Side-chain choices in a minibinder for an acyl carrier protein

The target is an acyl carrier protein from Halomonadaceae, one of a family of small, acidic proteins that carry growing acyl chains between enzymes. The site is a helix with exposed hydrophobic side chains, together with the loops on either side of it.

Target sequence: MNEIKSILINMFEMEEDSISENKTLEELGLDSISIVELQSGLEATLGLPSESLSLMSEMTLEDIENSIERLKNDK

Starting binder, 89 residues: SPPLTEGERRRQLAFVREAFRDALKRIEEIRAGGGVSDEELDRGYGEIARALREIEEDPDVSVRDAWVALRAALAIVLALKARAKAALQ

Predicted structure:
């Protein structure tokens, strides 16, 4: 979770106070190309294969964290 | 992982097309901010617009190929953004 928030702050210059785990990526103000950039950054930081996360605008940060945990456990 | 349903395929391709359009908009934002020639911006814009058209016109395009094309479009946008940032130093 902190890794996801860190990327949002650093990559998109988001205010920490605006980041809520229950908001969707769309509600956080990310457009579709920013979501792709976020996905690439997460995959690189976490050592996940390219295109493994498949982020979508309706996912919350909690949904993303659950997807990461599932990918790690499938190994 | 199970294969994509047709509904999931349509949703992912719609997302990819939207992201391509956002990438084109991002190039116009970079143009407005200055620091990159119109020739270079137009070349990047044209490459991204062509890739989007190919995805829109191919009913059999694979989701994987669409995502690969989108990542190439993102790389173009990020390279142009980096050049604009360097020019404003």
């Amino acid at each position: 979770m902190n890794e996801i928030k860190s990327i949002l702050i650093n990559m998109f210059e988001m205010e920490e106070d605006s980041i809520s785990e229950n908001k969707t990526l769309e509600e956080l103000g990310l457009d579709s190309i920013s979501i792709v950039e976020l996905q690439s950054g997460l995959e690189a930081t976490l050592g996940l294969p390219s295109e493994s996360l498949s982020l979508m605008s309706e996912m919350t940060l909690e949904d993303i964290e659950n997807s990461i945990e599932r990918l790690k456990n499938d190994k | 992982s199970p294969p994509l349903t047709e509904g999931e395929r349509r949703r992912q391709l719609a997302f990819v097309r939207e992201a391509f359009r956002d990438a084109l908009k991002r190039i116009e934002e970079i143009r407005a901010g200055g620091g990159v020639s119109d020739e270079e911006l137009d070349r990047g814009y044209g490459e991204i617009a062509r890739a989007l058209r190919e995805i829109e016109e191919d009913p059999d395009v694979s989701v994987r190929d669409a995502w690969v094309a989108l990542r190439a479009a993102l790389a173009i946008v990020l390279a142009l953004k980096a050049r604009a940032k360097a020019a404003l130093q």

All the structures and binding effects described here are computed predictions, and none comes from a laboratory measurement.

On the target, I33, I35, V36 and M56 offer a nonpolar surface, bordered by serines and the acidic D31, E37, E43 and E51. The starting binder faces it with helix 1, including F15, A19, D22 and R26, and helix 3, including W67, L70, R71 and L74. Each candidate is made from the best design so far, called the baseline, and is compared with it. Substitutions are always in the binder.

The Q12E variant is predicted to bind about as well as the baseline. Q12, on helix 1, only grazes target S54 and M56, and the similarly sized glutamate grazes just M56. A negative charge seems tolerable at this loose edge of the starting interface, but the substitution is not kept.

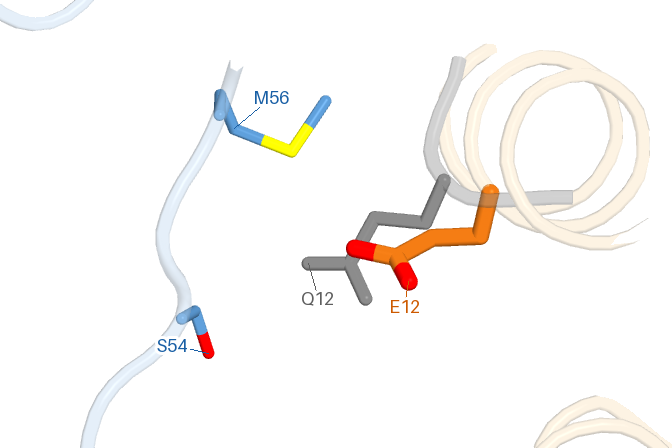
Q12E beside target S54 and M56, with the old side chain in gray, the new one in orange and target residues in blue. Each close-up shows one of several predicted models, with close polar atoms joined by dashes; some don't hold up in repeat predictions, and the text doesn't count them.

Modeled next is F15V+R71L, which appears to impair binding severely. In the baseline, F15 on helix 1 lies against target S32, I35, V36 and M56, while R71 on helix 3 hydrogen-bonds to target S40 and forms salt bridges with E43 and E51. The candidate cannot be placed reliably on the target and is discarded. Valine lacks the ring's reach and leucine lacks the charge, so either loss could be responsible.

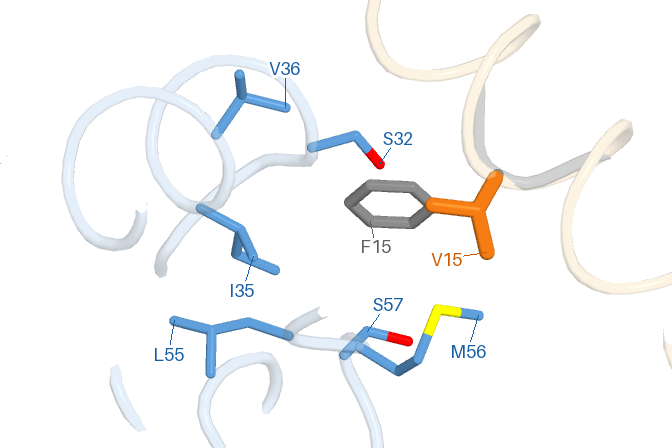
F15V, with the variant laid onto the earlier design's pose, near target S32, I35, V36 and M56.

When you put R64K into the binder, predicted affinity holds. Arginine at this helix 3 position only brushes target E51, as does lysine. The positive charge is preserved and there is little contact to disturb, so the baseline stays.

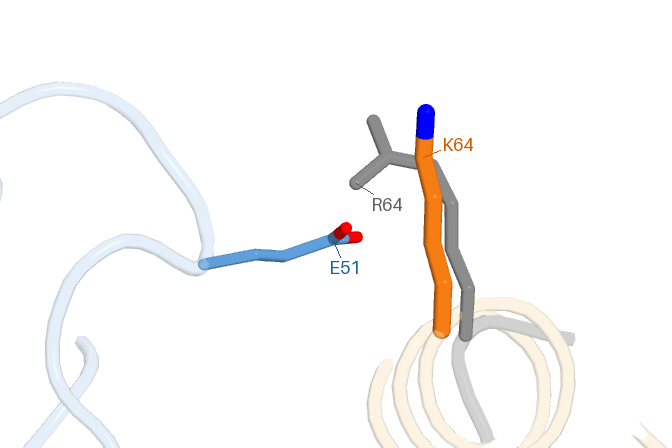
R64K beside target E51.

When R64H is applied, binding is expected to persist essentially unchanged. Histidine makes the same glancing contact with target E51, although it is shorter and mostly neutral. This suggests that the charge at binder position 64 contributes little, and arginine remains.

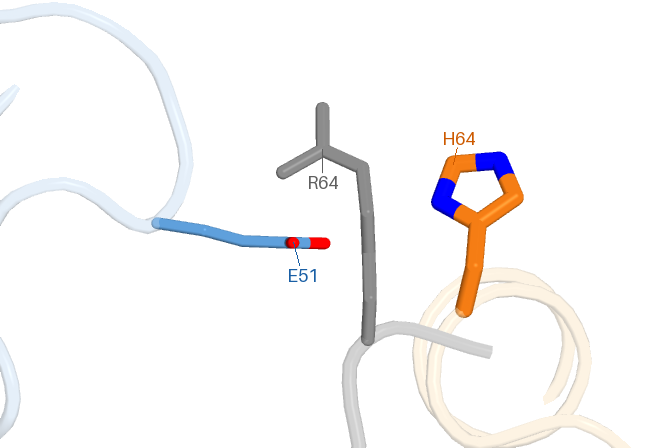
R64H beside target E51.

Carrying Q12E+A23L, the modeled complex appears far less stable than the baseline. Before the change, binder Q12 skims target S54 and M56, and A23 on helix 1 rests against target I33. Afterward there is no trustworthy arrangement to inspect. Since Q12E alone is neutral on this baseline, suspicion falls on A23L or the combination: leucine may not fit where a methyl group does. Neither is kept.

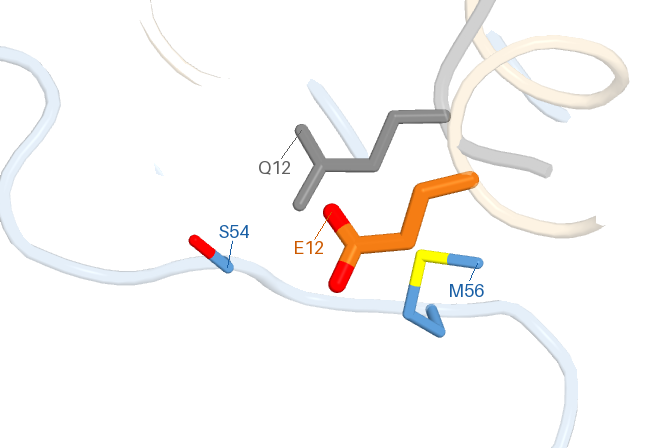
The Q12E substitution of this pair, near target S54 and M56.

Swap in L70V and the design is predicted to be a much stronger binder. Both side chains sit against target V36 from helix 3, so the visible differences lie elsewhere. Binder A19 and R26 gain contact with target I33, and binder D22 gains a hydrogen bond to its backbone, while binder F15 and W67 lose contact with target V36. The shorter valine plausibly lets helix 1 settle around target I33. This candidate becomes the baseline.

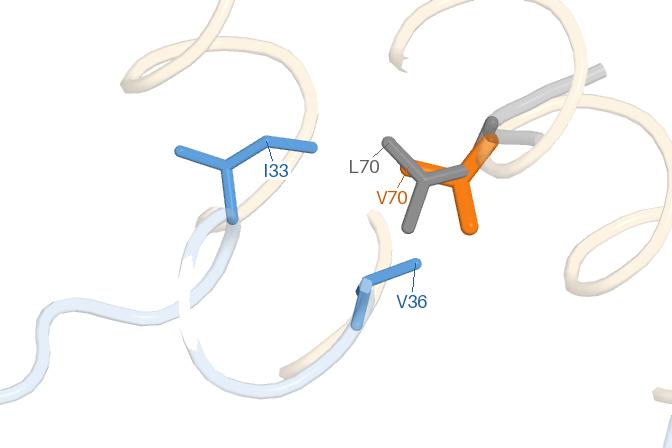
L70V with target I33 and V36.

The Q12E+A75Q variant is predicted to bind less avidly than the new baseline. Binder Q12 now lies against target M56, and glutamate does too. Position 75 on helix 3 has no steady target contact with either side chain. Elsewhere, binder R71 gains a hydrogen bond to target S50, but binder W67 and V68 lose contact with target S54 and E51, respectively. This comparison cannot divide the blame, and the pair is dropped.

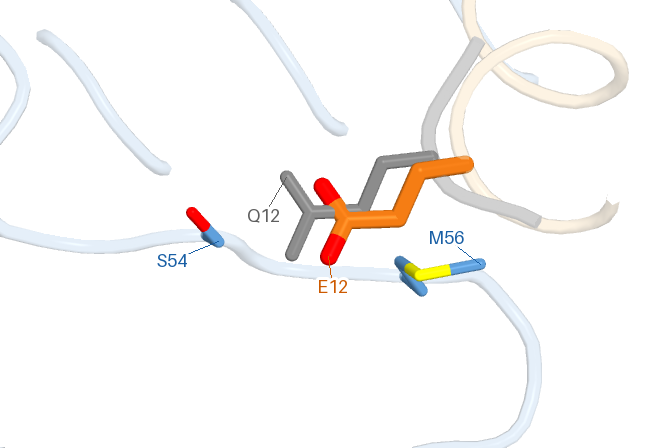
Q12E, from Q12E+A75Q, with target S54 and M56.

What is modeled in this case is Q12E+R64Y, and it appears to impair binding. Binder position 12 keeps its contact with target M56. Tyrosine reaches target E51, whereas R64 has no steady partner in this baseline, and binder W67 gains contact with target Q39. These added contacts do not explain the decline, and the baseline stands.

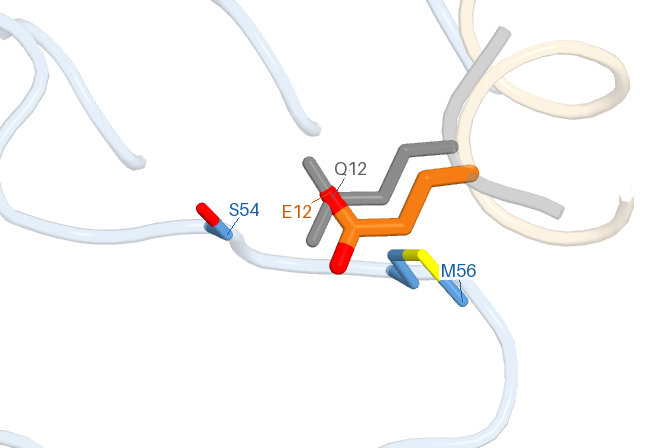
Q12E, from Q12E+R64Y, with target S54 and M56.

When you put R11L+L74V into the binder, predicted affinity falls. Position 11 on helix 1 only skims target M56 either way. On helix 3, L74 spans target I33, V36 and E37, but valine no longer reaches E37. Binder L78 takes up that contact and binder W67 meets target Q39. Meanwhile, binder A19 loses target I33, and binder D22 loses target D31 and its hydrogen bond to the I33 backbone. Shortening L74 may unsettle this region, although its effect is not isolated. Neither substitution is kept.

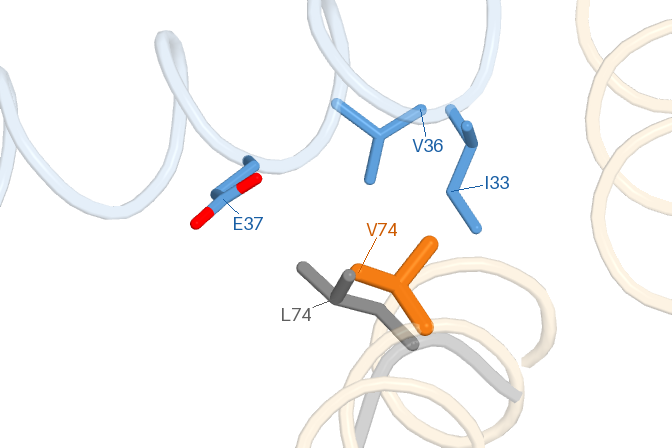
L74V with target I33, V36 and E37.

When R64Y is applied alone, binding is expected to stay about the same. Unlike arginine, tyrosine leans on target E51, while binder D22 loses its hydrogen bond to the backbone of target I33. The changes may offset each other or may both be minor. The baseline stays, and Q12E becomes the likelier source of the decline in Q12E+R64Y.

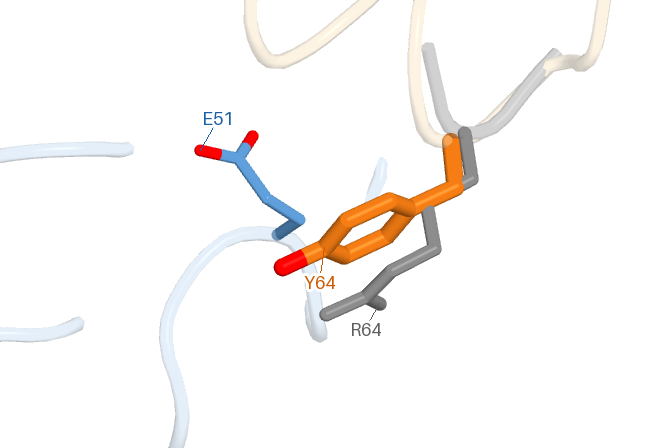
R64Y beside target E51.

Carrying Q12E alone, now on the L70V baseline, the modeled complex appears less stable. Glutamine's firm contact with target M56 gives way to a light touch on S54 and M56, and binder R71 loses its salt bridge to target E51. An added negative charge may be unwelcome near this acidic target once position 12 sits closer. The substitution is rejected, and it shows that a neutral result on one baseline need not carry over to another.

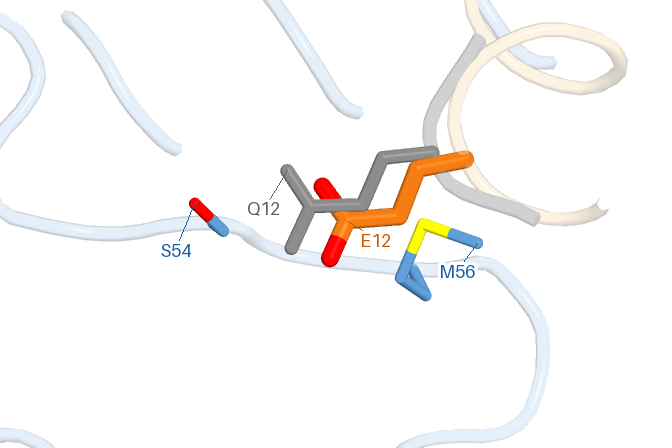
Q12E alone, with target S54 and M56.

Swap in F15M+E18Q and the design is expected to be a weaker binder. F15 meets target S32, I35 and M56, whereas methionine only grazes M56. Also on helix 1, glutamine keeps E18's contact with target S32 but loses the hydrogen bond. Binder A19 and W67 lose target I33 and S54, respectively, and binder D22 loses its bond to the target I33 backbone. A flexible chain may replace a broad ring poorly, but either substitution could contribute. Both are dropped.

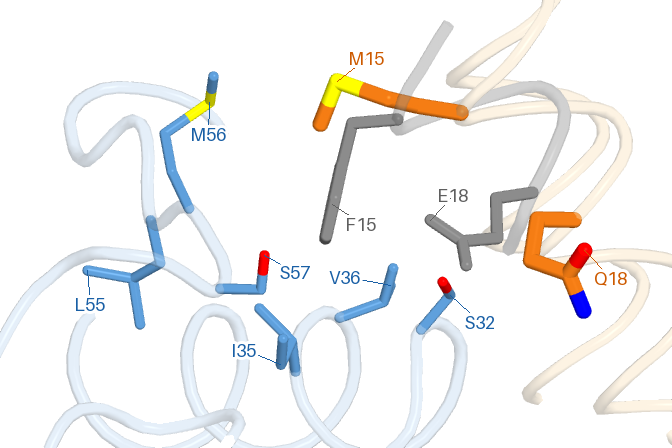
F15M+E18Q near target S32, I35, V36 and M56.

The R17M+W67R variant is predicted to bind far more avidly than the baseline. Position 17 on helix 1 has no steady target contact before or after. On helix 3, tryptophan rests against target S54, while arginine contacts both E51 and S54 and hydrogen-bonds to target Q39 and the L55 backbone. Binder F15 also regains target V36, though binder V68 loses its hold on target E51. A long, positive hydrogen-bond donor suits this polar, acidic edge, which makes W67R the plausible explanation, but a contribution from R17M cannot be excluded. Both join L70V in the baseline.

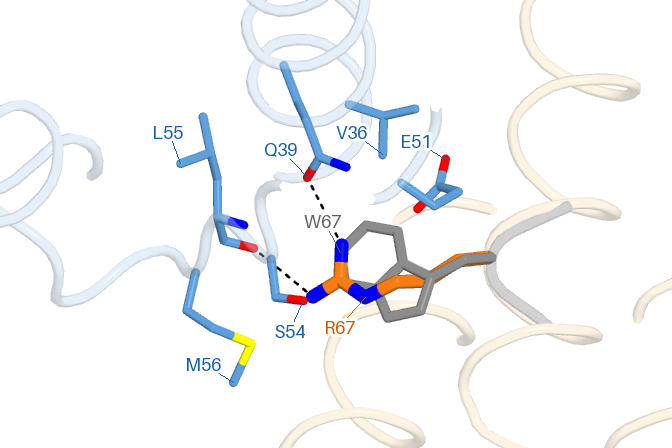
W67R among target Q39, E51, S54 and L55.

Modeled here is F15L, which appears to impair binding greatly. Leucine keeps target S32, I35 and V36 but misses M56. Binder Q12 trades target M56 for a hydrogen bond to Q39, and binder D22 loses target D31 and its bond to the S32 backbone. New contacts from binder P2 to target D74 and binder R11 to target M56 do not compensate. Hydrophobicity without the ring's size and shape seems insufficient, so phenylalanine stays.

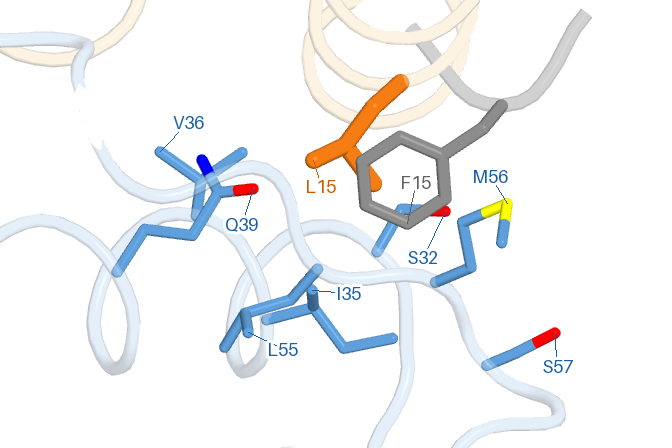
F15L among target S32, I35, V36 and M56.

When you put Q12G into the binder, predicted affinity holds. Glycine retains only a trace of glutamine's contact with target M56, but binder R11 moves against that residue, and binder E18 exchanges packing for a hydrogen bond at target S32. Glutamine stays, yet looks dispensable, which fits the idea that the cost of Q12E comes from its charge.

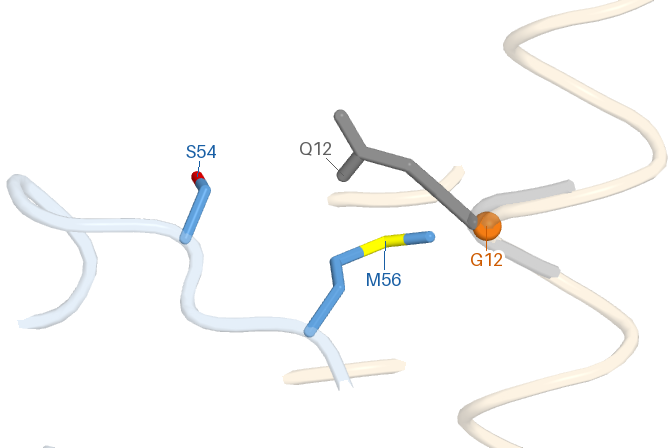
Q12G near target S54 and M56.

When E54D is applied, binding is expected to persist much as before. Binder position 54 lies on helix 2, where neither side chain makes steady contact with the target. Shortening an acid away from the interface gives little reason for a change, and it is not adopted.

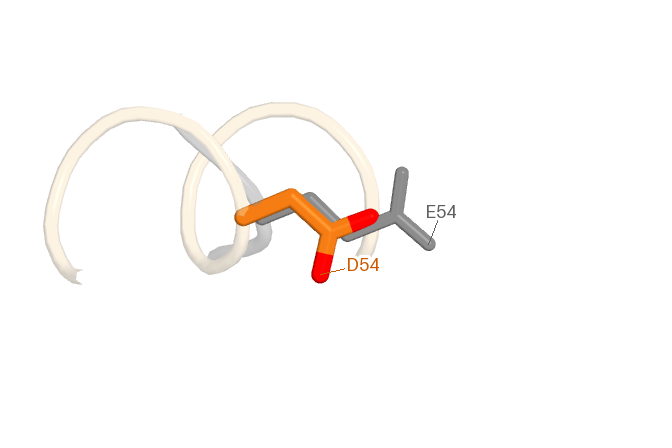
E54D, with no target residue close enough to be drawn.

Carrying A19S, the modeled complex appears less stable than the baseline. Serine keeps alanine's contacts with target S32 and I33 and adds a hydrogen bond to the S32 backbone, while binder E18 also gains one to that residue. The contacts alone do not explain the loss. Possibly, stripping water from a hydroxyl in this snug spot costs more than the new bonds return. Alanine is retained.

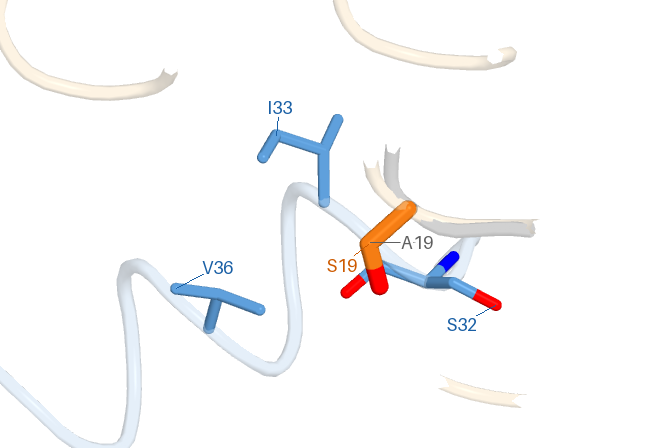
A19S with target S32, I33 and V36.

Swap in V68I and the design is predicted to bind much like the baseline. Valine on helix 3 only brushes target E51, and isoleucine has no steady contact at all. The extra carbon apparently finds nothing useful to cover, and valine stays.

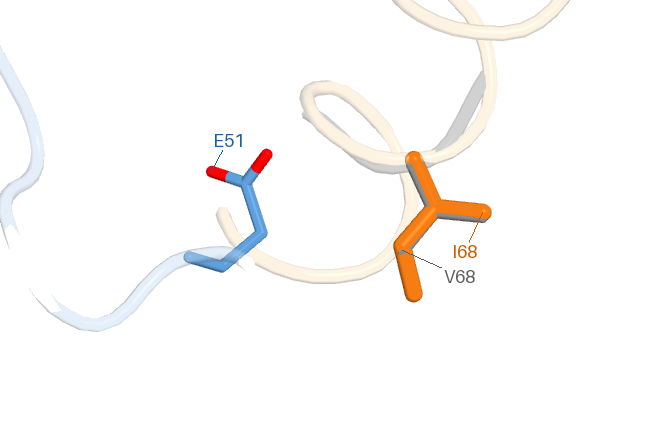
V68I near target E51.

The F15T variant is predicted to bind far less avidly than the baseline. In place of the ring's spread across target S32, I35, V36 and M56, threonine manages only a faint touch on S32. Binder R67 also loses target S54 and its hydrogen bond to the L55 backbone. A small polar side chain probably leaves the patch unfilled and loosens the neighboring contacts, so it is rejected.

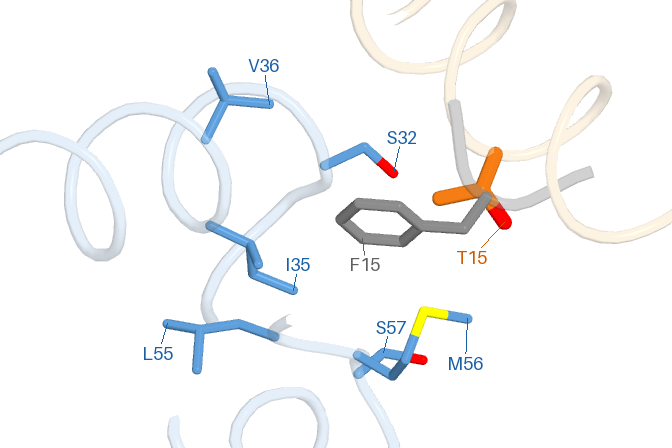
F15T near target S32, I35, V36 and M56.

The best design overall carries R17M+W67R+L70V. It is predicted to bind far better than the starting design, and its interface is modeled with confidence.

Final sequence: SPPLTEGERRRQLAFVMEAFRDALKRIEEIRAGGGVSDEELDRGYGEIARALREIEEDPDVSVRDARVAVRAALAIVLALKARAKAALQ

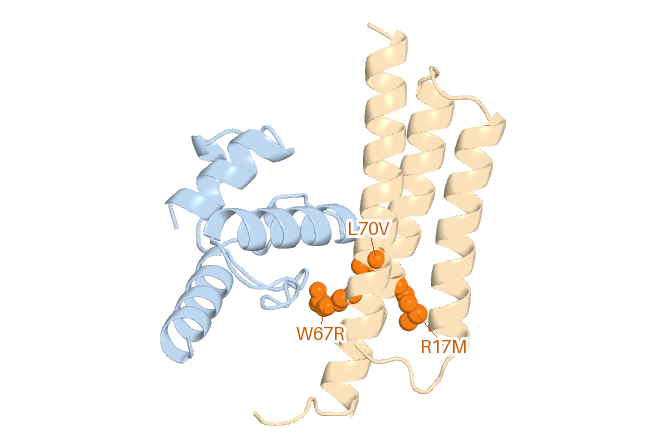
The whole final complex, with the target in pale blue, the binder in pale orange and side chains that differ from the start as orange spheres.

On helix 1, the predictions favor phenylalanine at position 15, spanning target S32, I35, V36 and M56. They favor alanine over serine at 19, and probably a small residue at 23, both against target I33. Binder D22 hydrogen-bonds to the target backbone at S32 and I33, and binder R26 pairs with target D31 and bonds to S34, although neither is tested by substitution.

On helix 3, they favor a compact valine at 70 against target V36. They also support arginines at 67 and 71 for the polar, acidic edge formed by target Q39, S40, E43 and E51, and leucine at 74 across target I33, V36 and E37, though that evidence comes from paired substitutions. The single changes tried at binder positions 54, 64 and 68 make little predicted difference.

The predictions argue against replacing the ring at binder position 15, adding a hydroxyl at 19 or placing an acid at 12 once valine occupies 70, and more tentatively against bulk at 23. What they favor overall is a closely fitted hydrophobic center, with positive hydrogen-bond donors placed where they can reach the target's acidic rim.